The target was a DUF3841 domain-containing protein from a Lentisphaerota bacterium.

Target sequence: MKGQTEPTNSWDWMELLREHPEKASECPCWGEFSPVEWMMILEMHPQFADKCPWEEFDGYSWSTLLRSQPQFADKCNWDELDGAYWWWLLDKQPQFADRCAWEKLSGHDWALVLNFMPEAVKHCRWETLSAQDWSELLRMHPQFADKCQCWDEFTEYDWEWLKEFQEQLVDKYRRISDE

Starting minibinder sequence: MSLRKRVRKIVKRYFKDASPDMIEAIVEILLTAPSEADVKYRWLKLAEEKGVDLDLRSLLYAYPEVKQEEKR

In silico complex, binder last:
Amino acid sequence: MKGQTEPTNSWDWMELLREHPEKASECPCWGEFSPVEWMMILEMHPQFADKCPWEEFDGYSWSTLLRSQPQFADKCNWDELDGAYWWWLLDKQPQFADRCAWEKLSGHDWALVLNFMPEAVKHCRWETLSAQDWSELLRMHPQFADKCQCWDEFTEYDWEWLKEFQEQLVDKYRRISDE
Amino acid sequence: MSLRKRVRKIVKRYFKDASPDMIEAIVEILLTAPSEADVKYRWLKLAEEKGVDLDLRSLLYAYPEVKQEEKR
Repeated sequence: MKGQTEPTNSWDWMELLREHPEKASECPCWGEFSPVEWMMILEMHPQFADKCPWEEFDGYSWSTLLRSQPQFADKCNWDELDGAYWWWLLDKQPQFADRCAWEKLSGHDWALVLNFMPEAVKHCRWETLSAQDWSELLRMHPQFADKCQCWDEFTEYDWEWLKEFQEQLVDKYRRISDE
Repeated sequence: MSLRKRVRKIVKRYFKDASPDMIEAIVEILLTAPSEADVKYRWLKLAEEKGVDLDLRSLLYAYPEVKQEEKR
């Protein structure tokens, strides 16, 4: 590690091991690395996997590690991934779509997934999306507006969120008349 | 509007409670890091240095929007 001769905490050791994996035997804190620190070690040096407490990994660490080291998929508890981490993983490793818990995706997560994997739309259960989900989805993908059946549930925040990008949908679907 | 100003708007949307100094640090990371791996690393290091809980979800949402903005 440049400018530093001795690590003083787990973060410093993680940084040292990324550059100098041959110092592994000198590391006093293998049992103290956080899930993020483990992910950063293993993305460069997968040979240390036998030391990793996989049960402690969260969805961010899983999705990020598997983006570069997909061979660890057999260790993954897929129920730990939520929708924000599914699109992040699938962006680089689309073969994991067969494992995806599509019901966990929010409207924003769907908006992101459909940018790079439009065929995933077949997994979308339109009736499960809330008004907030719809505002987030339609903001990026207005072509799905005719699938929305909860316009009357949109809050002022949902309409403003949609209006920023899709004023025409607000003009068409927002009923402000006294009917 | 300059690219930096447009990116700042995106960052403020996703990091609503961040101080002005933190907002500028995030903007700098997103504009200058050479890869997404570097964005992740610099963000995690910043959070460690500042002793703040990292909002990884907000970073993951902001990053692709910033990259799309850079293509304009």

All structures and outcomes described here came from computational prediction rather than measurement and may not reflect real binding.

The first mutant carried L44V in helix 3 of the binder, where the leucine had rested against target V36 and M40. Compared with the template (the best design so far, here the starting sequence), it produced looser predicted binding. The valine touched target W11 instead, and binder I10 gained contact with target W161. The shorter side chain probably could not reach the nonpolar surface that leucine had covered.

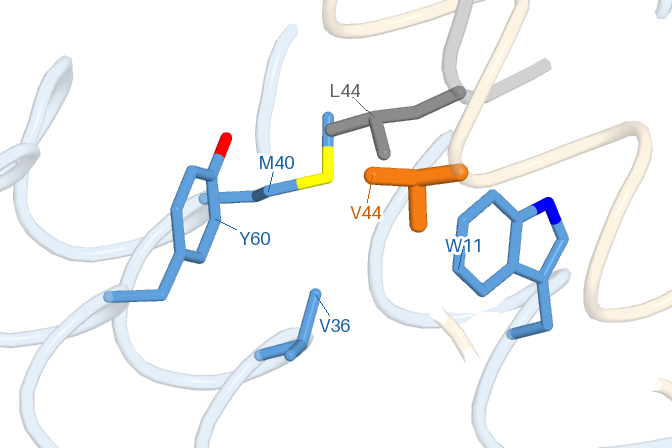
L44V with target W11, V36, M40 and Y60, showing the old side chain in gray, the new one in orange and target residues in blue. In every panel, a dashed line is a polar contact in that particular model; only those that persist from model to model count as bonds in the text.

The next mutant combined K16I, L44K and L60I. Binder K16, in a loop, had made no steady contact with the target; L44 had touched target V36 and M40; and L60, in helix 4, had lain against target Y60, Y85 and W88. The combination was judged a large loss for predicted binding. No reliable bound arrangement emerged, so new contacts could not be assigned. Placing a charge against a nonpolar patch at position 44 was a plausible cause, but the mutations were not separated.

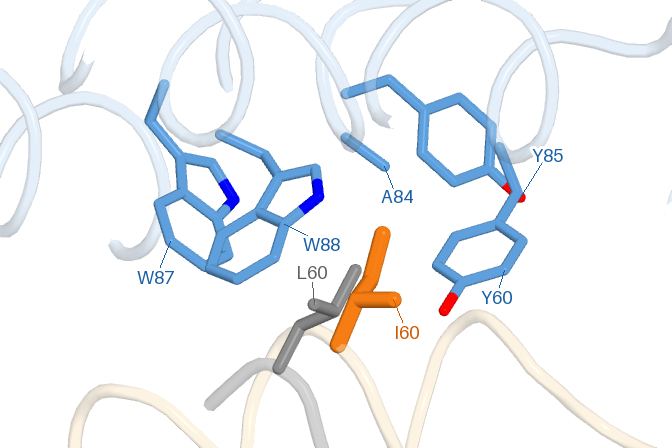
L60I with target Y60, A84, Y85, W87 and W88.

L44M replaced the binder leucine that met target V36 and M40 with a longer, unbranched residue. The mutation was predicted to disfavor complex formation. The methionine only grazed target W11 and V36. Binder Y41 and E48 lost their packing against target E15 and W11, respectively, although binder Y61 gained target W87. Hydrophobicity alone thus seemed insufficient, and the shape of leucine probably mattered.

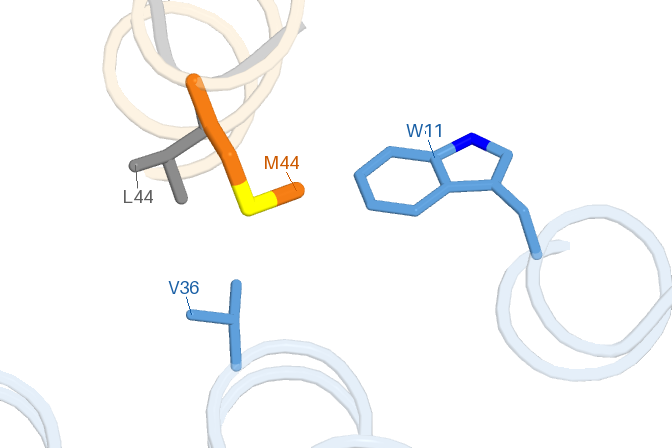
L44M with target W11 and V36, with the old binder superposed on the new pose.

L44A cut the same side chain back to a methyl group, removing the part best placed to reach target V36 and M40. Carrying this mutation, the design was expected to be a weaker binder than the template. The alanine touched only target W11. Nearby, binder K45 lost its salt bridge to target E15, and binder E48 lost contact with W11. These changes suggested that leucine both filled space and helped seat this stretch of helix 3.

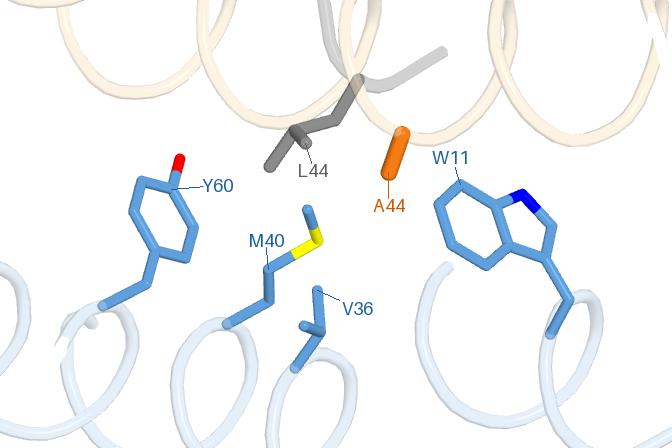
L44A with target W11, V36, M40 and Y60.

R13Y altered helix 1 of the binder, where the arginine had leaned on target W161 and formed a salt bridge with E164, while lying near the like charge of R139. The variant was predicted to associate about as readily as the template and was not retained. The tyrosine contacted target Y157 and W161. Elsewhere, binder Y61 gained target W87, binder K40 lost target T64, and binder E36 no longer lay near target D91. Added aromatic contact and relief of repulsion may have offset the lost salt bridge.

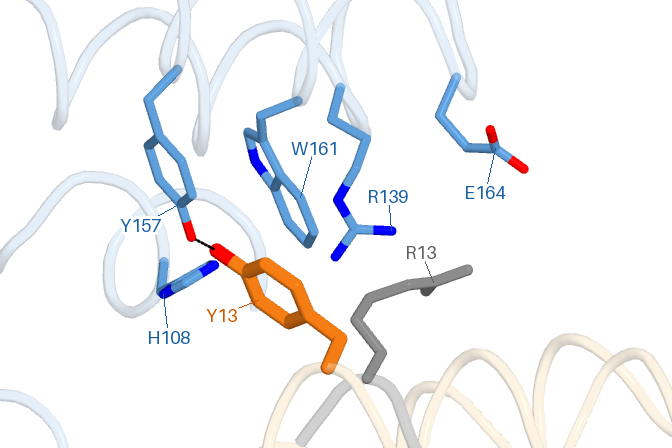
R13Y with target H108, R139, Y157, W161 and E164.

E48L replaced a helix 3 glutamate of the binder that had lain against target W11. In the model it produced binding roughly equivalent to that of the template, which was kept. The leucine touched the same tryptophan and nothing new, so a more hydrophobic side chain apparently offered little here.

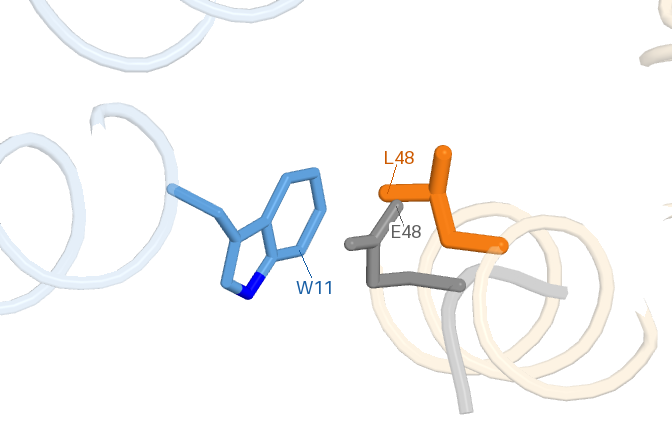
E48L with target W11.

L44E introduced an acid in place of the binder leucine contacting target V36 and M40. This counted as a loss for predicted binding. The model could not place the mutant on the target with confidence. A carboxylate would be costly to bury against valine and methionine, which was consistent with a site suited to a well-fitting nonpolar residue.

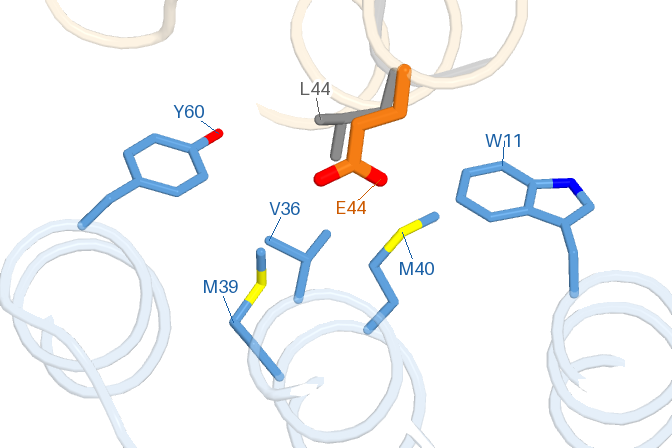
L44E with target W11, V36, M39, M40 and Y60, with the variant superposed on the earlier design's pose.

K40W, E48L and P64I were then made together. Binder K40, in helix 3, had formed a salt bridge with target E43 and touched Y60 and T64. Binder E48 had met target W11, and binder P64, in helix 4, had met target W87 and L112. The set was predicted to disfavor complex formation strongly, and no dependable pose was obtained. Because E48L alone had been neutral, suspicion fell on the other mutations. Tryptophan at position 40 could not keep the salt bridge and may have crowded the site, but its effect was not isolated.

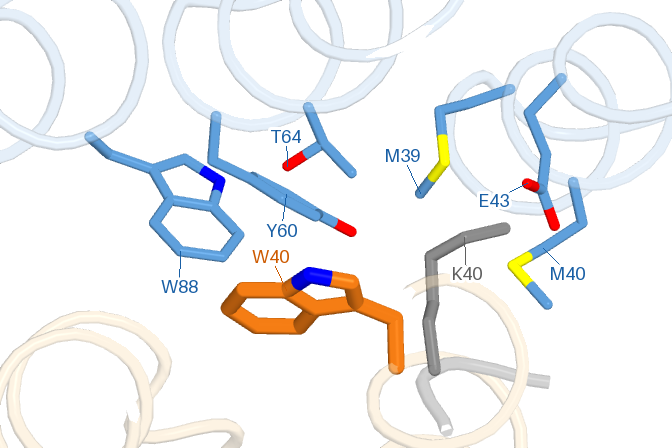
K40W with target M39, M40, E43, Y60, T64 and W88.

L60M changed the binder leucine that sat among target Y60, Y85 and W88. With methionine there, the design was expected to bind much as the template did, and it was not adopted. The new side chain touched the same aromatic residues. This site appeared more tolerant of a flexible nonpolar residue than binder position 44 had been.

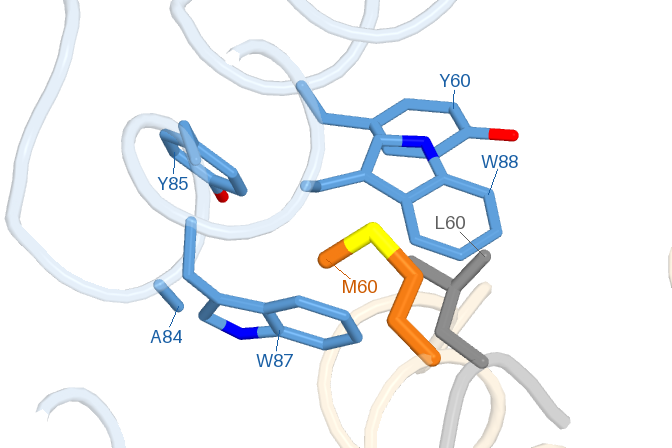
L60M with target Y60, A84, Y85, W87 and W88.

E48R reversed the charge of the binder residue lying against target W11. The variant was predicted to associate more readily and became the template. The arginine also contacted only W11, so the contacts did not explain the gain. A cation–π interaction with the indole ring, unavailable to glutamate or leucine, was one possibility, as was a better electrostatic match to this acidic target.

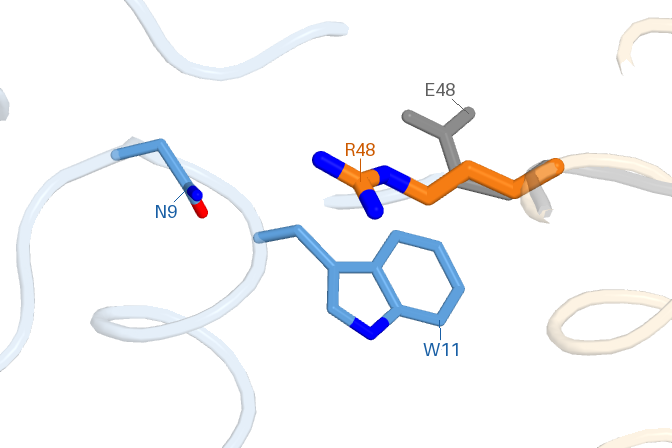
E48R with target N9 and W11, with the old binder superposed on the new pose.

P64Y replaced the helix 4 proline, which in the E48R template had no persistent contact with the target. It produced tighter computed binding and was carried forward. The tyrosine lay against target W87 and L112. Binder R13 regained its salt bridge to target E164, binder R57 gained target Y85, and binder Y61 exchanged target A84 for W87. The ring probably covered nonpolar surface that proline reached poorly, and removing a proline may also have steadied the helix.

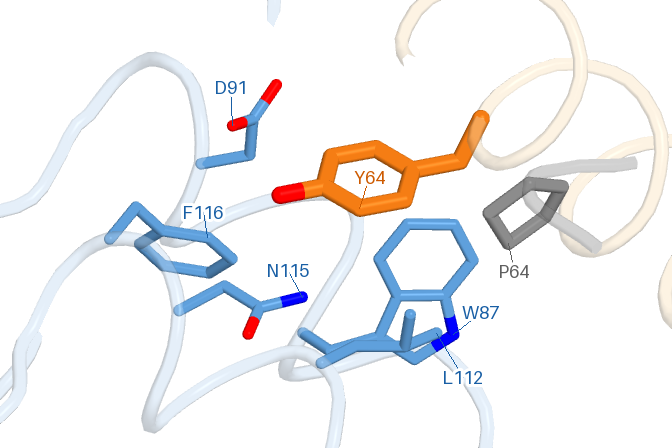
P64Y with target W87, D91, L112, N115 and F116.

L60I was next made alone, at a binder leucine that now contacted target Y85, W87 and W88. It amounted to a gain for predicted binding and was incorporated into the template. The isoleucine kept the same partners, while binder Y61 recovered target A84 and binder R13 lost its salt bridge to target E164. The contacts gave no clear reason, although β-branching may have fitted the aromatic pocket better. The result suggested that L60I had not driven the loss seen alongside K16I and L44K, though the background had since changed.

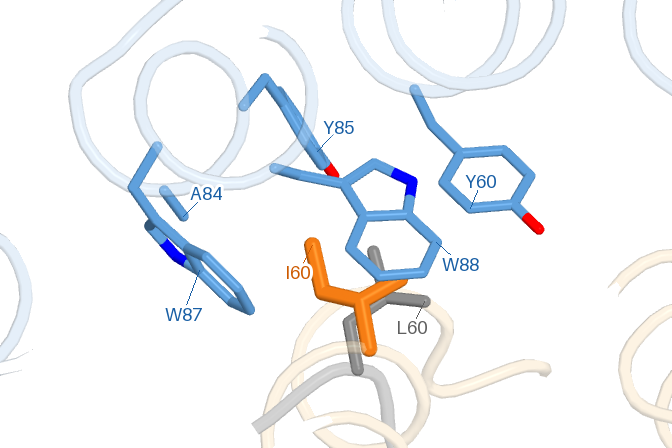
L60I with target Y60, A84, Y85, W87 and W88.

Another mutant combined K9R in helix 1 with E36Y and A37Q in helix 3. Binder K9 had formed a salt bridge with target E164, binder E36 had paired with target R67 and touched W88, and binder A37 had only brushed target E43. Together the mutations were predicted to favor complex formation, and all were retained. Binder R9 kept the salt bridge, and binder Q37 settled against target E43. Binder Y36 gave up the pairing with R67 but hydrogen-bonded to target Y60 and contacted Y60, T64 and W88. Binder Y41 also gained target W11, and binder I60 gained target Y60. Broader coverage probably helped, but no single mutation could be credited.

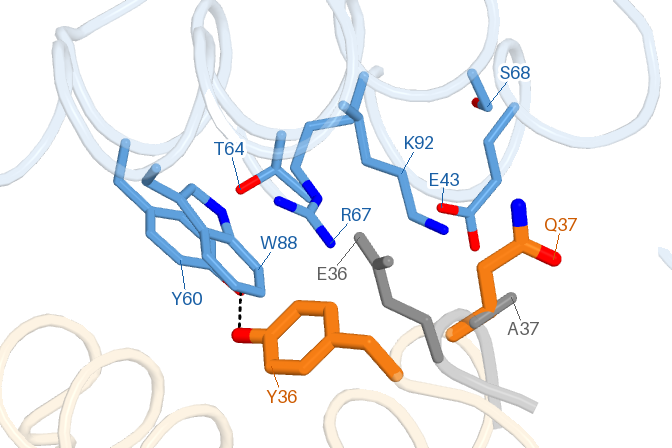
E36Y and A37Q with target E43, Y60, T64, R67, S68, W88 and K92.

K40F, R48V and Y63T were introduced together. Binder K40 had touched target M39 and T64 and formed a salt bridge with E43, binder R48 had rested on target W11, and binder Y63, in helix 4, had rested on target W88. Carrying these mutations, the design was expected to be a far weaker binder than the template. Binder F40 retained only target T64, binder V48 still met W11, and binder T63 made no steady contact. Binder Y36 lost its hydrogen bond to target Y60, and binder Y41 lost target W11. A new salt bridge from binder R13 to target E136 and a contact between binder R72 and target F165 evidently did not compensate. The lost positive charges and the lost aromatic ring could each have contributed.

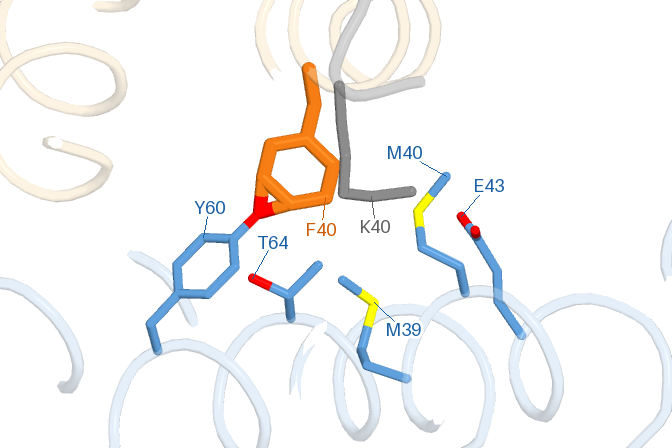
K40F with target M39, M40, E43, Y60 and T64.

Y36E, K40L and L59I were also combined. Binder Y36 had hydrogen-bonded to target Y60 and contacted Y60, T64 and W88; binder K40 had engaged target M39, T64 and E43; and binder L59, in helix 4, had no stable partner on the target. This variant was predicted to associate less readily than the template. Binder E36 restored the salt bridge to target R67 and touched W88, binder L40 only skimmed target Y60, T64 and W88, and I59 remained unengaged. Binder R57 and Y64 gained target Y85 and D91, respectively, while binder Y41 lost target W11. The restored ion pair probably could not replace both the tyrosine's contacts and the lysine's bridge to E43, although their shares were unresolved.

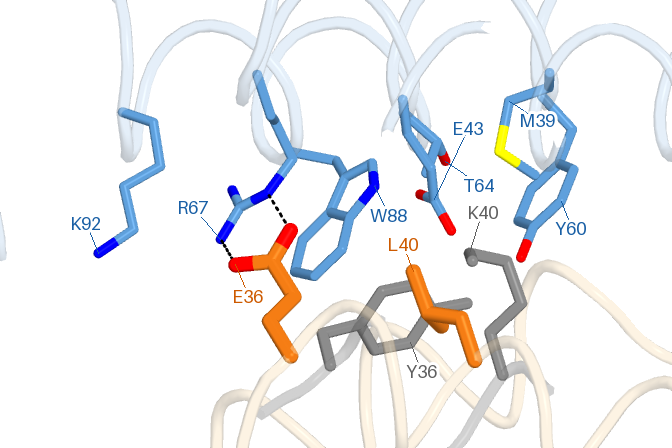
Y36E and K40L with target M39, E43, Y60, T64, R67, W88 and K92.

The best design overall carried K9R, E36Y, A37Q, E48R, L60I and P64Y. Its interface was modelled with confidence, and its predicted binding was far better than that of the starting design.

Final minibinder sequence: MSLRKRVRRIVKRYFKDASPDMIEAIVEILLTAPSYQDVKYRWLKLAREKGVDLDLRSLIYAYYEVKQEEKR

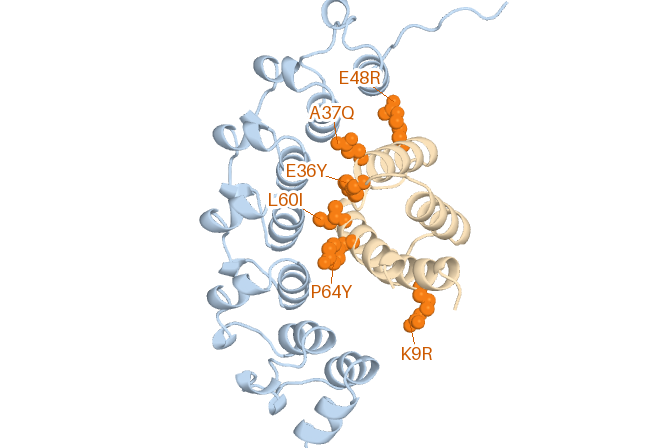
The whole final complex, with the target in pale blue, the binder in pale orange and side chains that differ from the start as orange spheres.

Overall, the predictions favored well-fitted nonpolar and aromatic side chains on binder helices 3 and 4, accompanied by basic residues facing the target's acids. In helix 3, leucine was preferred at position 44, against target W11, V36 and M40, and arginine at 48, against W11. In helix 4, isoleucine was preferred at 60, among target Y60, Y85, W87 and W88, and tyrosine at 64, against W87, L112 and F116. Binder Y36, Q37 and R9 were favored as a group. Binder Y41 and Y61 hydrogen-bonded to target E15 and D109, respectively, and binder K45 and R57 formed salt bridges with target E15 and D82, but none of these positions was varied.

The predictions argued most clearly against smaller, unbranched or charged replacements for binder L44. They also favored keeping binder K40 opposite target E43 and binder Y63 against target W88, although these were changed only in combinations. Simply making a contact more hydrophobic, as with R13Y or E48L, brought no predicted benefit.